# A minibinder against a Sphingomonas response regulator

## The starting design and its pose

The starting design was a 75-residue minibinder that set its first helix and two strands against a response regulator transcription factor from an unclassified Sphingomonas. All structures and binding effects described here came from computation rather than experiment.

Target sequence: MAEFPERTVILIVEDEPFIRMAAVDLLAAEGRVILEAGNAEEALEVIAAEERIDLLFTDINMPGELDGLDLAGIAYRQQPDVKLIVTSGANKLADDEVPDHGLFISKPYSPHELTTLVAAKLGAPS

Starting sequence: SEEERRLLKRLLPAFQAVFKEFLAQGLAVQASMEPGDRLRLWDADGNSEIMDVSGLSDEELERRMREAFRRVLAR

Predicted structure:
């Protein structure tokens, strides 16, 4: 696909619009395309419309039939190269509870913590 | 509702401006919608304040959010 050379596609999934906007601002950078969804169903529609998602950053607790761990598992099975970061304010997970290649970060996360984690995940060999 | 959506359209840019200001200082701040035209404003340590946003101009929204976050962060 020649329309987006060397662009990194990040999908941010968060139902709270203020928290979602903060994440977008923290992760916005040159060479990145930031996509947004407010729940897992919307996120799956975005994933279906995009041929490649490089990083899925999702909240666990969202309204709807699927939560963020369900979403991460589906995304990983569909695109095994996708990088996964899962966040929550209510629960704490060990990294091994996220599908392979996934990491967990607790809310509220510091700007430095999030941007460092994202940079590390996006720089990992595929 | 449409009225809630119109309010949100005003609140989000105001929060974004304030968020960027505190982000530049290395400070983590967040907000969420509360019933009755109110915001909950909070920091990484769990300190919070409720802010009534009814009837405020766009300029007042930013100014009052900034002031409220300063109080939250000073705790």
């Amino acid at each position: 696909m020649a329309e987006f050379p060397e662009r990194t596609v990040i999908l941010i999934v968060e139902d709270e619009p203020f928290i979602r906007m903060a994440a977008v601002d923290l992760l916005a950078a040159e060479g990145r395309v930031i996509l947004e969804a407010g729940n897992a169903e919307e996120a799956l529609e975005v994933i279906a419309a995009e041929e490649r998602i490089d990083l899925l950053f999702t909240d666990i607790n969202m309204p709807g039939e699927l939560d963020g761990l369900d979403l991460a598992g589906i995304a990983y099975r569909q695109q095994p190269d996708v990088k996964l970061i899962v966040t929550s304010g209510a629960n704490k997970l060990a990294d091994d509870e996220v599908p392979d290649h996934g990491l967990f970060i607790s809310k509220p996360y510091s700007p430095h913590e999030l941007t460092t984690l994202v940079a590390a995940k996006l720089g990992a060999p595929s | 509702s449409e009225e809630e959506r119109r309010l949100l359209k005003r609140l989000l840019p105001a929060f974004q401006a304030v968020f960027k200001e505190f982000l530049a200082q290395g400070l983590a701040v967040q907000a969420s919608m509360e019933p009755g035209d109110r915001l909950r404003l909070w920091d990484a340590d769990g300190n919070s304040e409720i802010m009534d946003v009814s009837g405020l101009s766009d300029e007042e929204l930013e100014r009052r959010m900034r002031e409220a976050f300063r109080r939250v962060l000073a705790r």

Binder L8, L11, L12 and F15 on the helix, with A31, M33 and L39 on the strands, surrounded target F18. Further along the helix, binder Q16, F19 and L23 met target M21, A22, D25, L26 and P111. Binder W42 lay against target I19 and P108. Each round edited the working design, the best so far, and was compared with it.

## Around target F18 and D25

Round 1 combined Q16Y and A31L, and predicted binding was far weaker. Binder Q16 had hydrogen-bonded to target D25, and A31 had touched target F18. The variant could not be placed reliably, so neither larger side chain could be singled out.

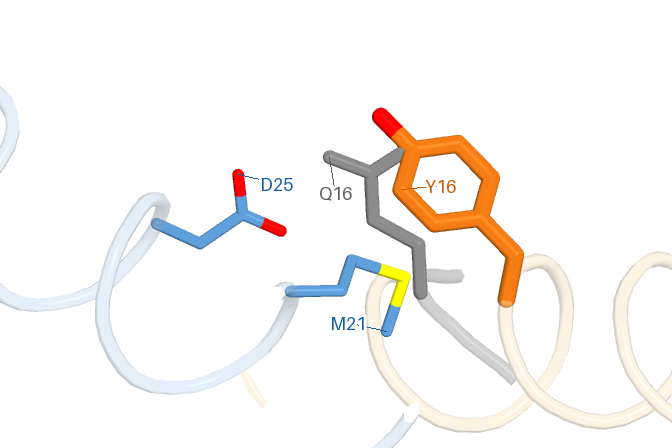
Q16Y beside target M21 and D25, with the old side chain gray, the new one orange and target residues blue. These views use one predicted model apiece and draw its polar contacts as dashes; the text counts only contacts that most of the models share.

In round 2, L11R ranked worse. The leucine had rested on target F18, whereas arginine only grazed it, and binder A31 also lost contact with that ring. A charged side chain was probably a poor cover for this nonpolar surface.

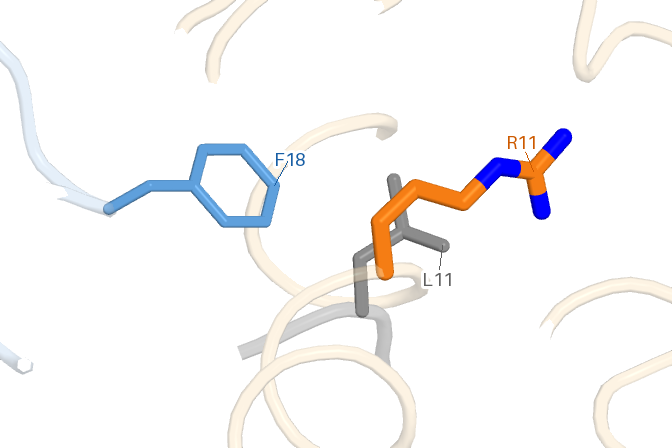
L11R near target F18.

F15G, in round 3, gave a poorer predicted binder. Glycine hardly reached target F18, where the phenylalanine had packed, and the pose shifted. Binder F19 gained contact with target F18 but left A22. Removing the ring likely left a gap, and glycine also tends to destabilize helices.

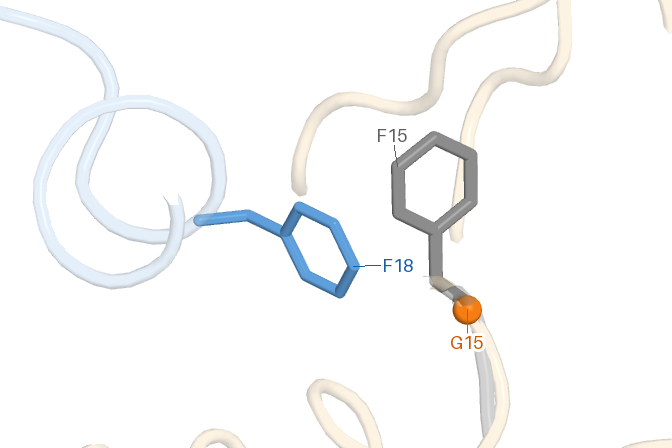
F15G near target F18, with the old binder superimposed on the new pose.

Round 4 made L39I, which left predicted binding essentially unchanged. Both isomers packed against target F18 from the second strand. The edit was not retained.

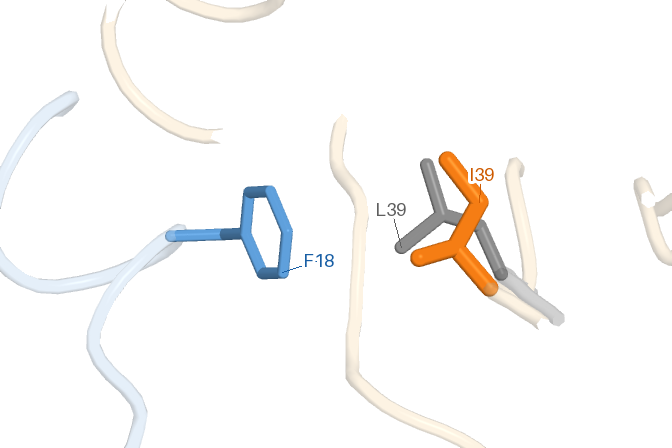
L39I beside target F18.

Round 5 paired Q16R with A31Q, and predicted binding was stronger. Binder R16 stayed against target M21 and replaced the hydrogen bond to D25 with a salt bridge, while Q31 maintained contact with target F18. Binder K20 and A44 also reached target D25 and Y109, respectively, though Q30 left target I19. Charge pairing was a plausible cause, but neither edit was tested alone. Both entered the working design.

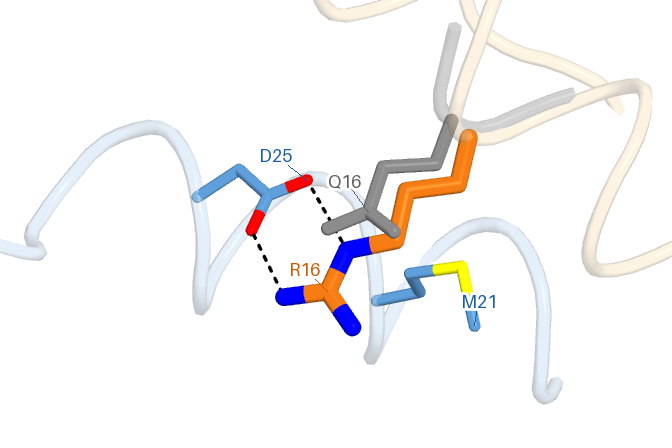
Q16R with target M21 and D25.

## The first helix and neighboring strands

With L23A and Q31M, round 6 ranked about level. Alanine gave up most of the leucine's contact with target L26 and P111, while methionine, like glutamine, lay against target F18. Gains elsewhere, including binder Q30 on target I19, may have offset the losses. Neither edit was kept.

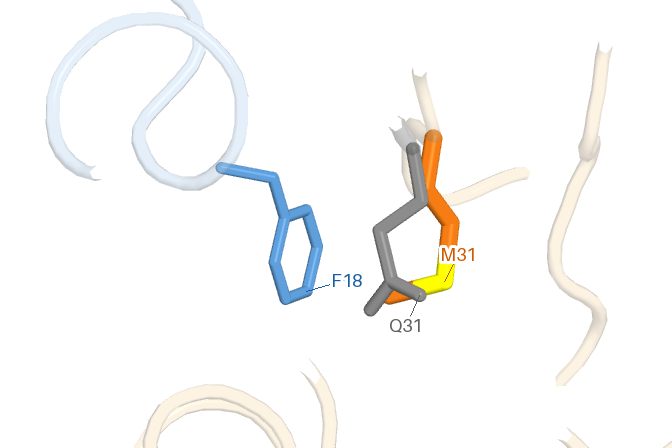
Q31M beside target F18.

L8M and Q31N, in round 7, were predicted to impair binding greatly. Binder position 8 still touched target P17 and F18, and position 31 still touched F18, so the contacts did not explain the drop.

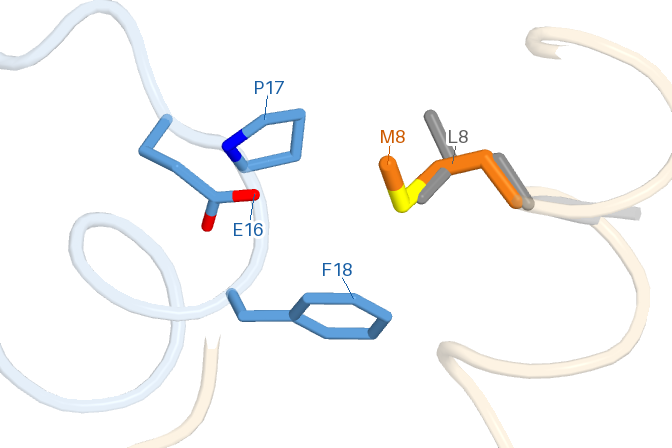
L8M near target E16, P17 and F18.

Round 8 introduced W42F and D43A on the second strand and ranked far worse. The tryptophan had covered target I19 and P108, and the aspartate had only brushed P108. No dependable pose emerged to show whether the smaller ring or the lost charge mattered more.

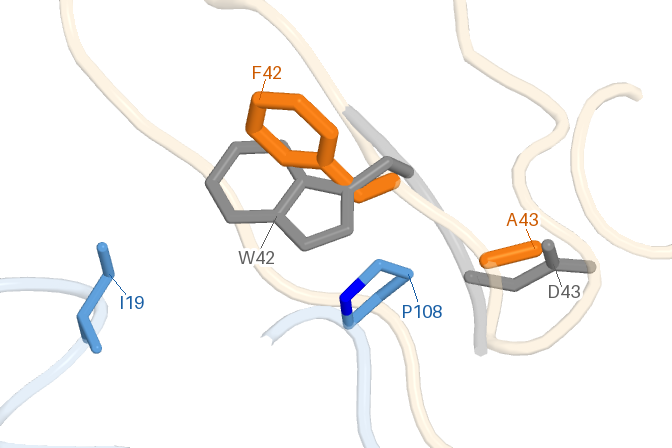
W42F and D43A near target I19 and P108, with the variant superimposed on the earlier pose.

In round 9, F19Y with W42F made a much poorer predicted binder. Binder F19 had spanned target A22, D25 and L26, but tyrosine retained only A22. At position 42, phenylalanine kept target P108 and lost I19. Both sites thus lost packing, and either could have contributed.

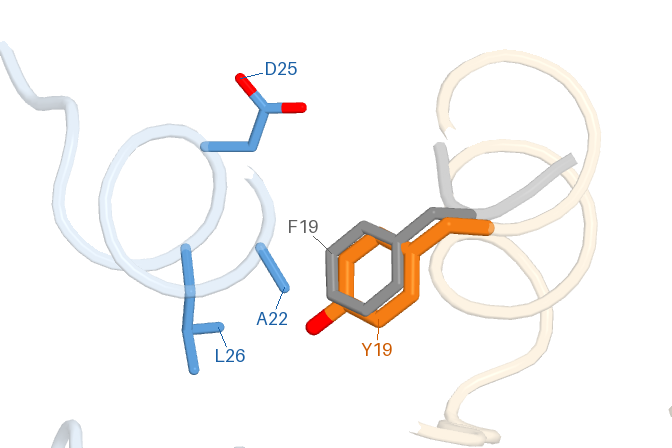
F19Y with target A22, D25 and L26.

Predicted binding was much weaker in round 10, after L8V and F15E. Binder L8 had contacted target P17 and F18, and F15 had contacted target F18 and A22. The new pose was uncertain, but a shorter side chain and an acid could each have compromised this hydrophobic cluster.

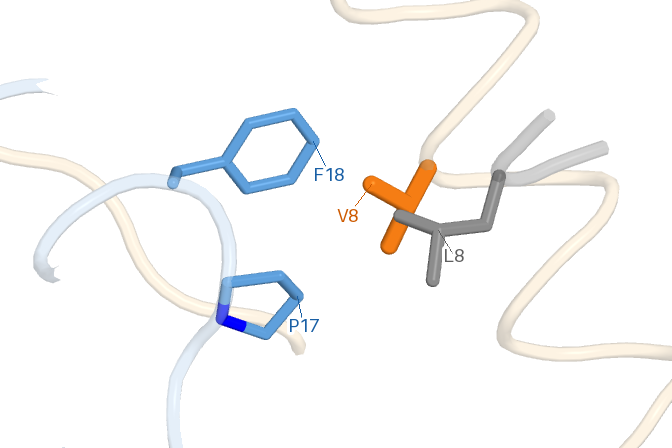
L8V near target P17 and F18.

## The strands and the aromatic contacts

Round 11 made the single edit Q30N, which ranked better and was carried forward. On the first strand, glutamine had only skimmed target F18, I19, A22 and Y109, whereas asparagine packed against I19. The shorter amide may have fitted this space more readily.

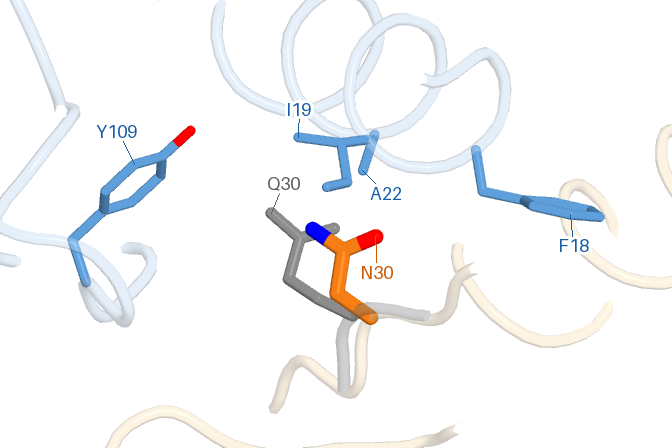
Q30N among target F18, I19, A22 and Y109.

F15L and L27P followed in round 12 and were predicted to impair binding severely, leaving no trustworthy pose. Binder F15 had lain on target F18 and A22, while L27 had no consistent target contact. Loss of the ring or a proline-constrained loop could have been responsible.

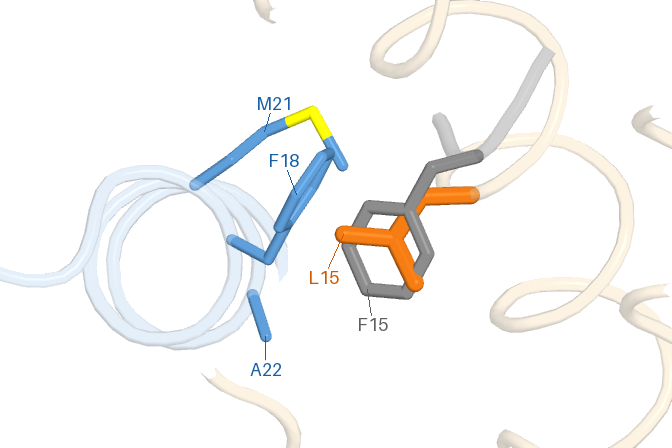
F15L near target F18, M21 and A22.

Round 13, with L8D and F15W, ranked much worse. The edits put an acid where leucine had met target P17 and F18, and enlarged the ring that had met F18 and A22. Burial of charge or crowding was plausible, but the pose was too uncertain to tell.

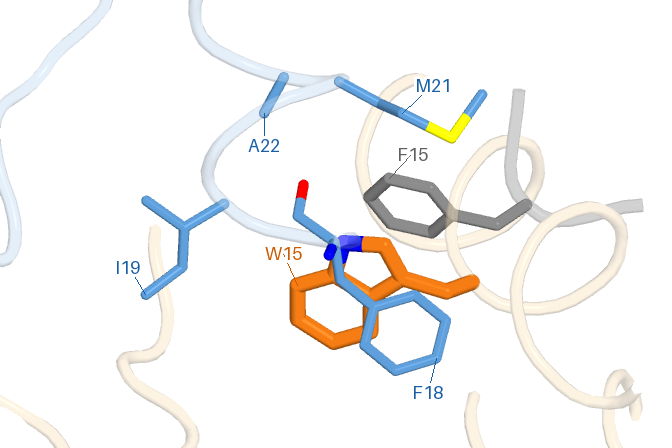
F15W near target F18, I19, M21 and A22.

For L23Y and W42R, in round 14, predicted binding was far weaker. Binder L23 had contacted target L26 and P111, and W42 had contacted target I19. Both replacements brought polar groups to nonpolar sites, although no reliable arrangement was obtained.

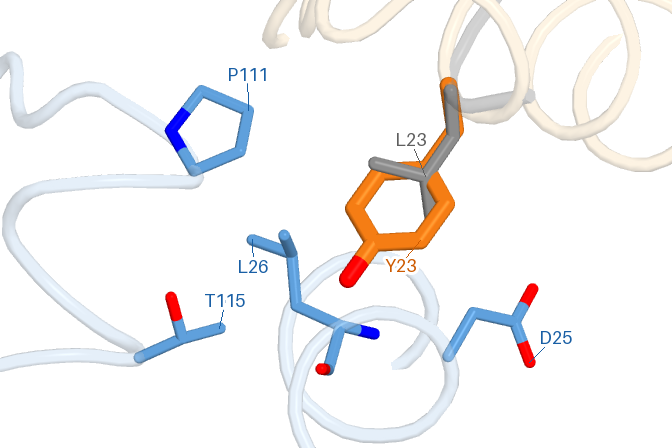
L23Y near target D25, L26, P111 and T115, with the variant superimposed on the earlier pose.

Round 15 joined L12Y to W42L and yielded a far poorer predicted binder, whose position was unresolved. Binder L12 had nestled among target P17, F18 and M21, where tyrosine may have been too bulky. Leucine at 42 offered less surface than tryptophan for covering target I19.

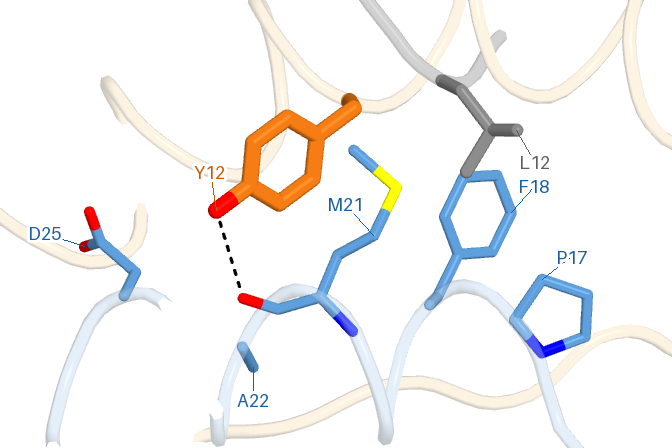
L12Y with target P17, F18, M21, A22 and D25.

## The loop and second strand near target P108 to H112

In round 16, K9P and G26D were predicted to improve binding. Binder position 9 made no steady target contact before or after. In the loop, G26 had scarcely reached target P111, but D26 hydrogen-bonded to target S110 and the H112 backbone, and packed against H112. Binder A28 and N30 also gained contacts in this region, while some to target A22 and D25 were lost. Aspartate suits the exposed backbone NH groups at the start of a helix, which may explain the gain, though the edits were not separated. Both joined the working design.

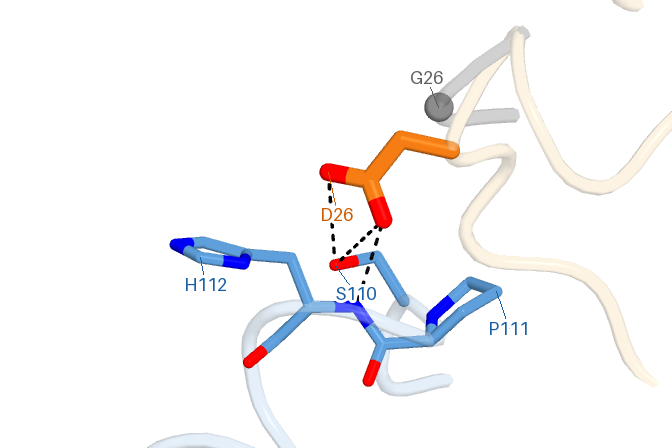
G26D with target S110, P111 and H112, with the old binder superimposed on the new pose.

Round 17 combined L39I and W42F and ranked worse, so both were dropped. Unlike leucine, isoleucine now barely reached target F18. Phenylalanine kept the tryptophan's contact with target P108 and added I19, but binder D26 lost its hydrogen bonds. The earlier neutrality of L39I cast suspicion on W42F, although the background had since changed.

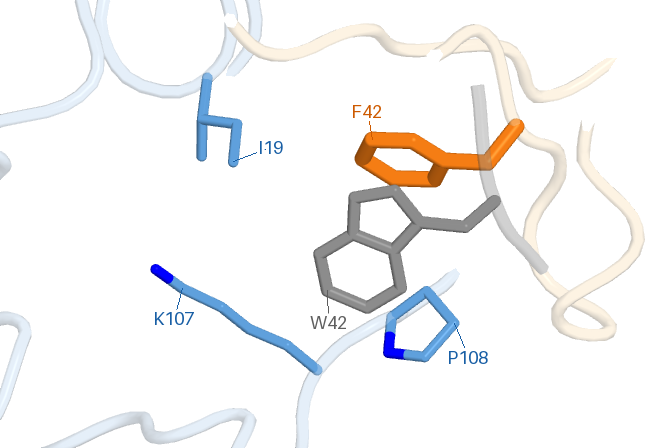
W42F near target I19, K107 and P108.

## The final interface

The best design overall came from round 16 and carried K9P, Q16R, G26D, Q30N and A31Q. It ranked far better than the start, and its interface was predicted with confidence.

Final sequence: SEEERRLLPRLLPAFRAVFKEFLAQDLAVNQSMEPGDRLRLWDADGNSEIMDVSGLSDEELERRMREAFRRVLAR

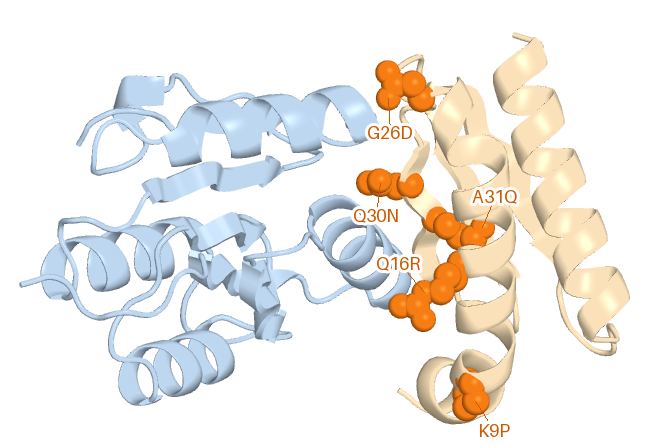
The final complex, with the target pale blue, the binder pale orange and side chains that differ from the start as orange spheres.

The predictions favored a largely hydrophobic enclosure of target F18, with leucines at binder positions 8, 11 and 12, phenylalanine at 15, and L39 and Q31 alongside. Binder F19 covered target A22 and L26, and W42 covered target P108. At binder position 30, they preferred asparagine to glutamine against target I19.

Around this core, they favored complementary polar groups: arginine at binder 16 for target D25, and aspartate at binder 26 for target S110 and the H112 backbone, each supported only as part of a paired edit. They disfavored arginine at binder 11 and glycine at 15. Variants that placed acids at 8 or 15, or replaced L12, F19 or W42, also ranked worse, though always with a second edit present.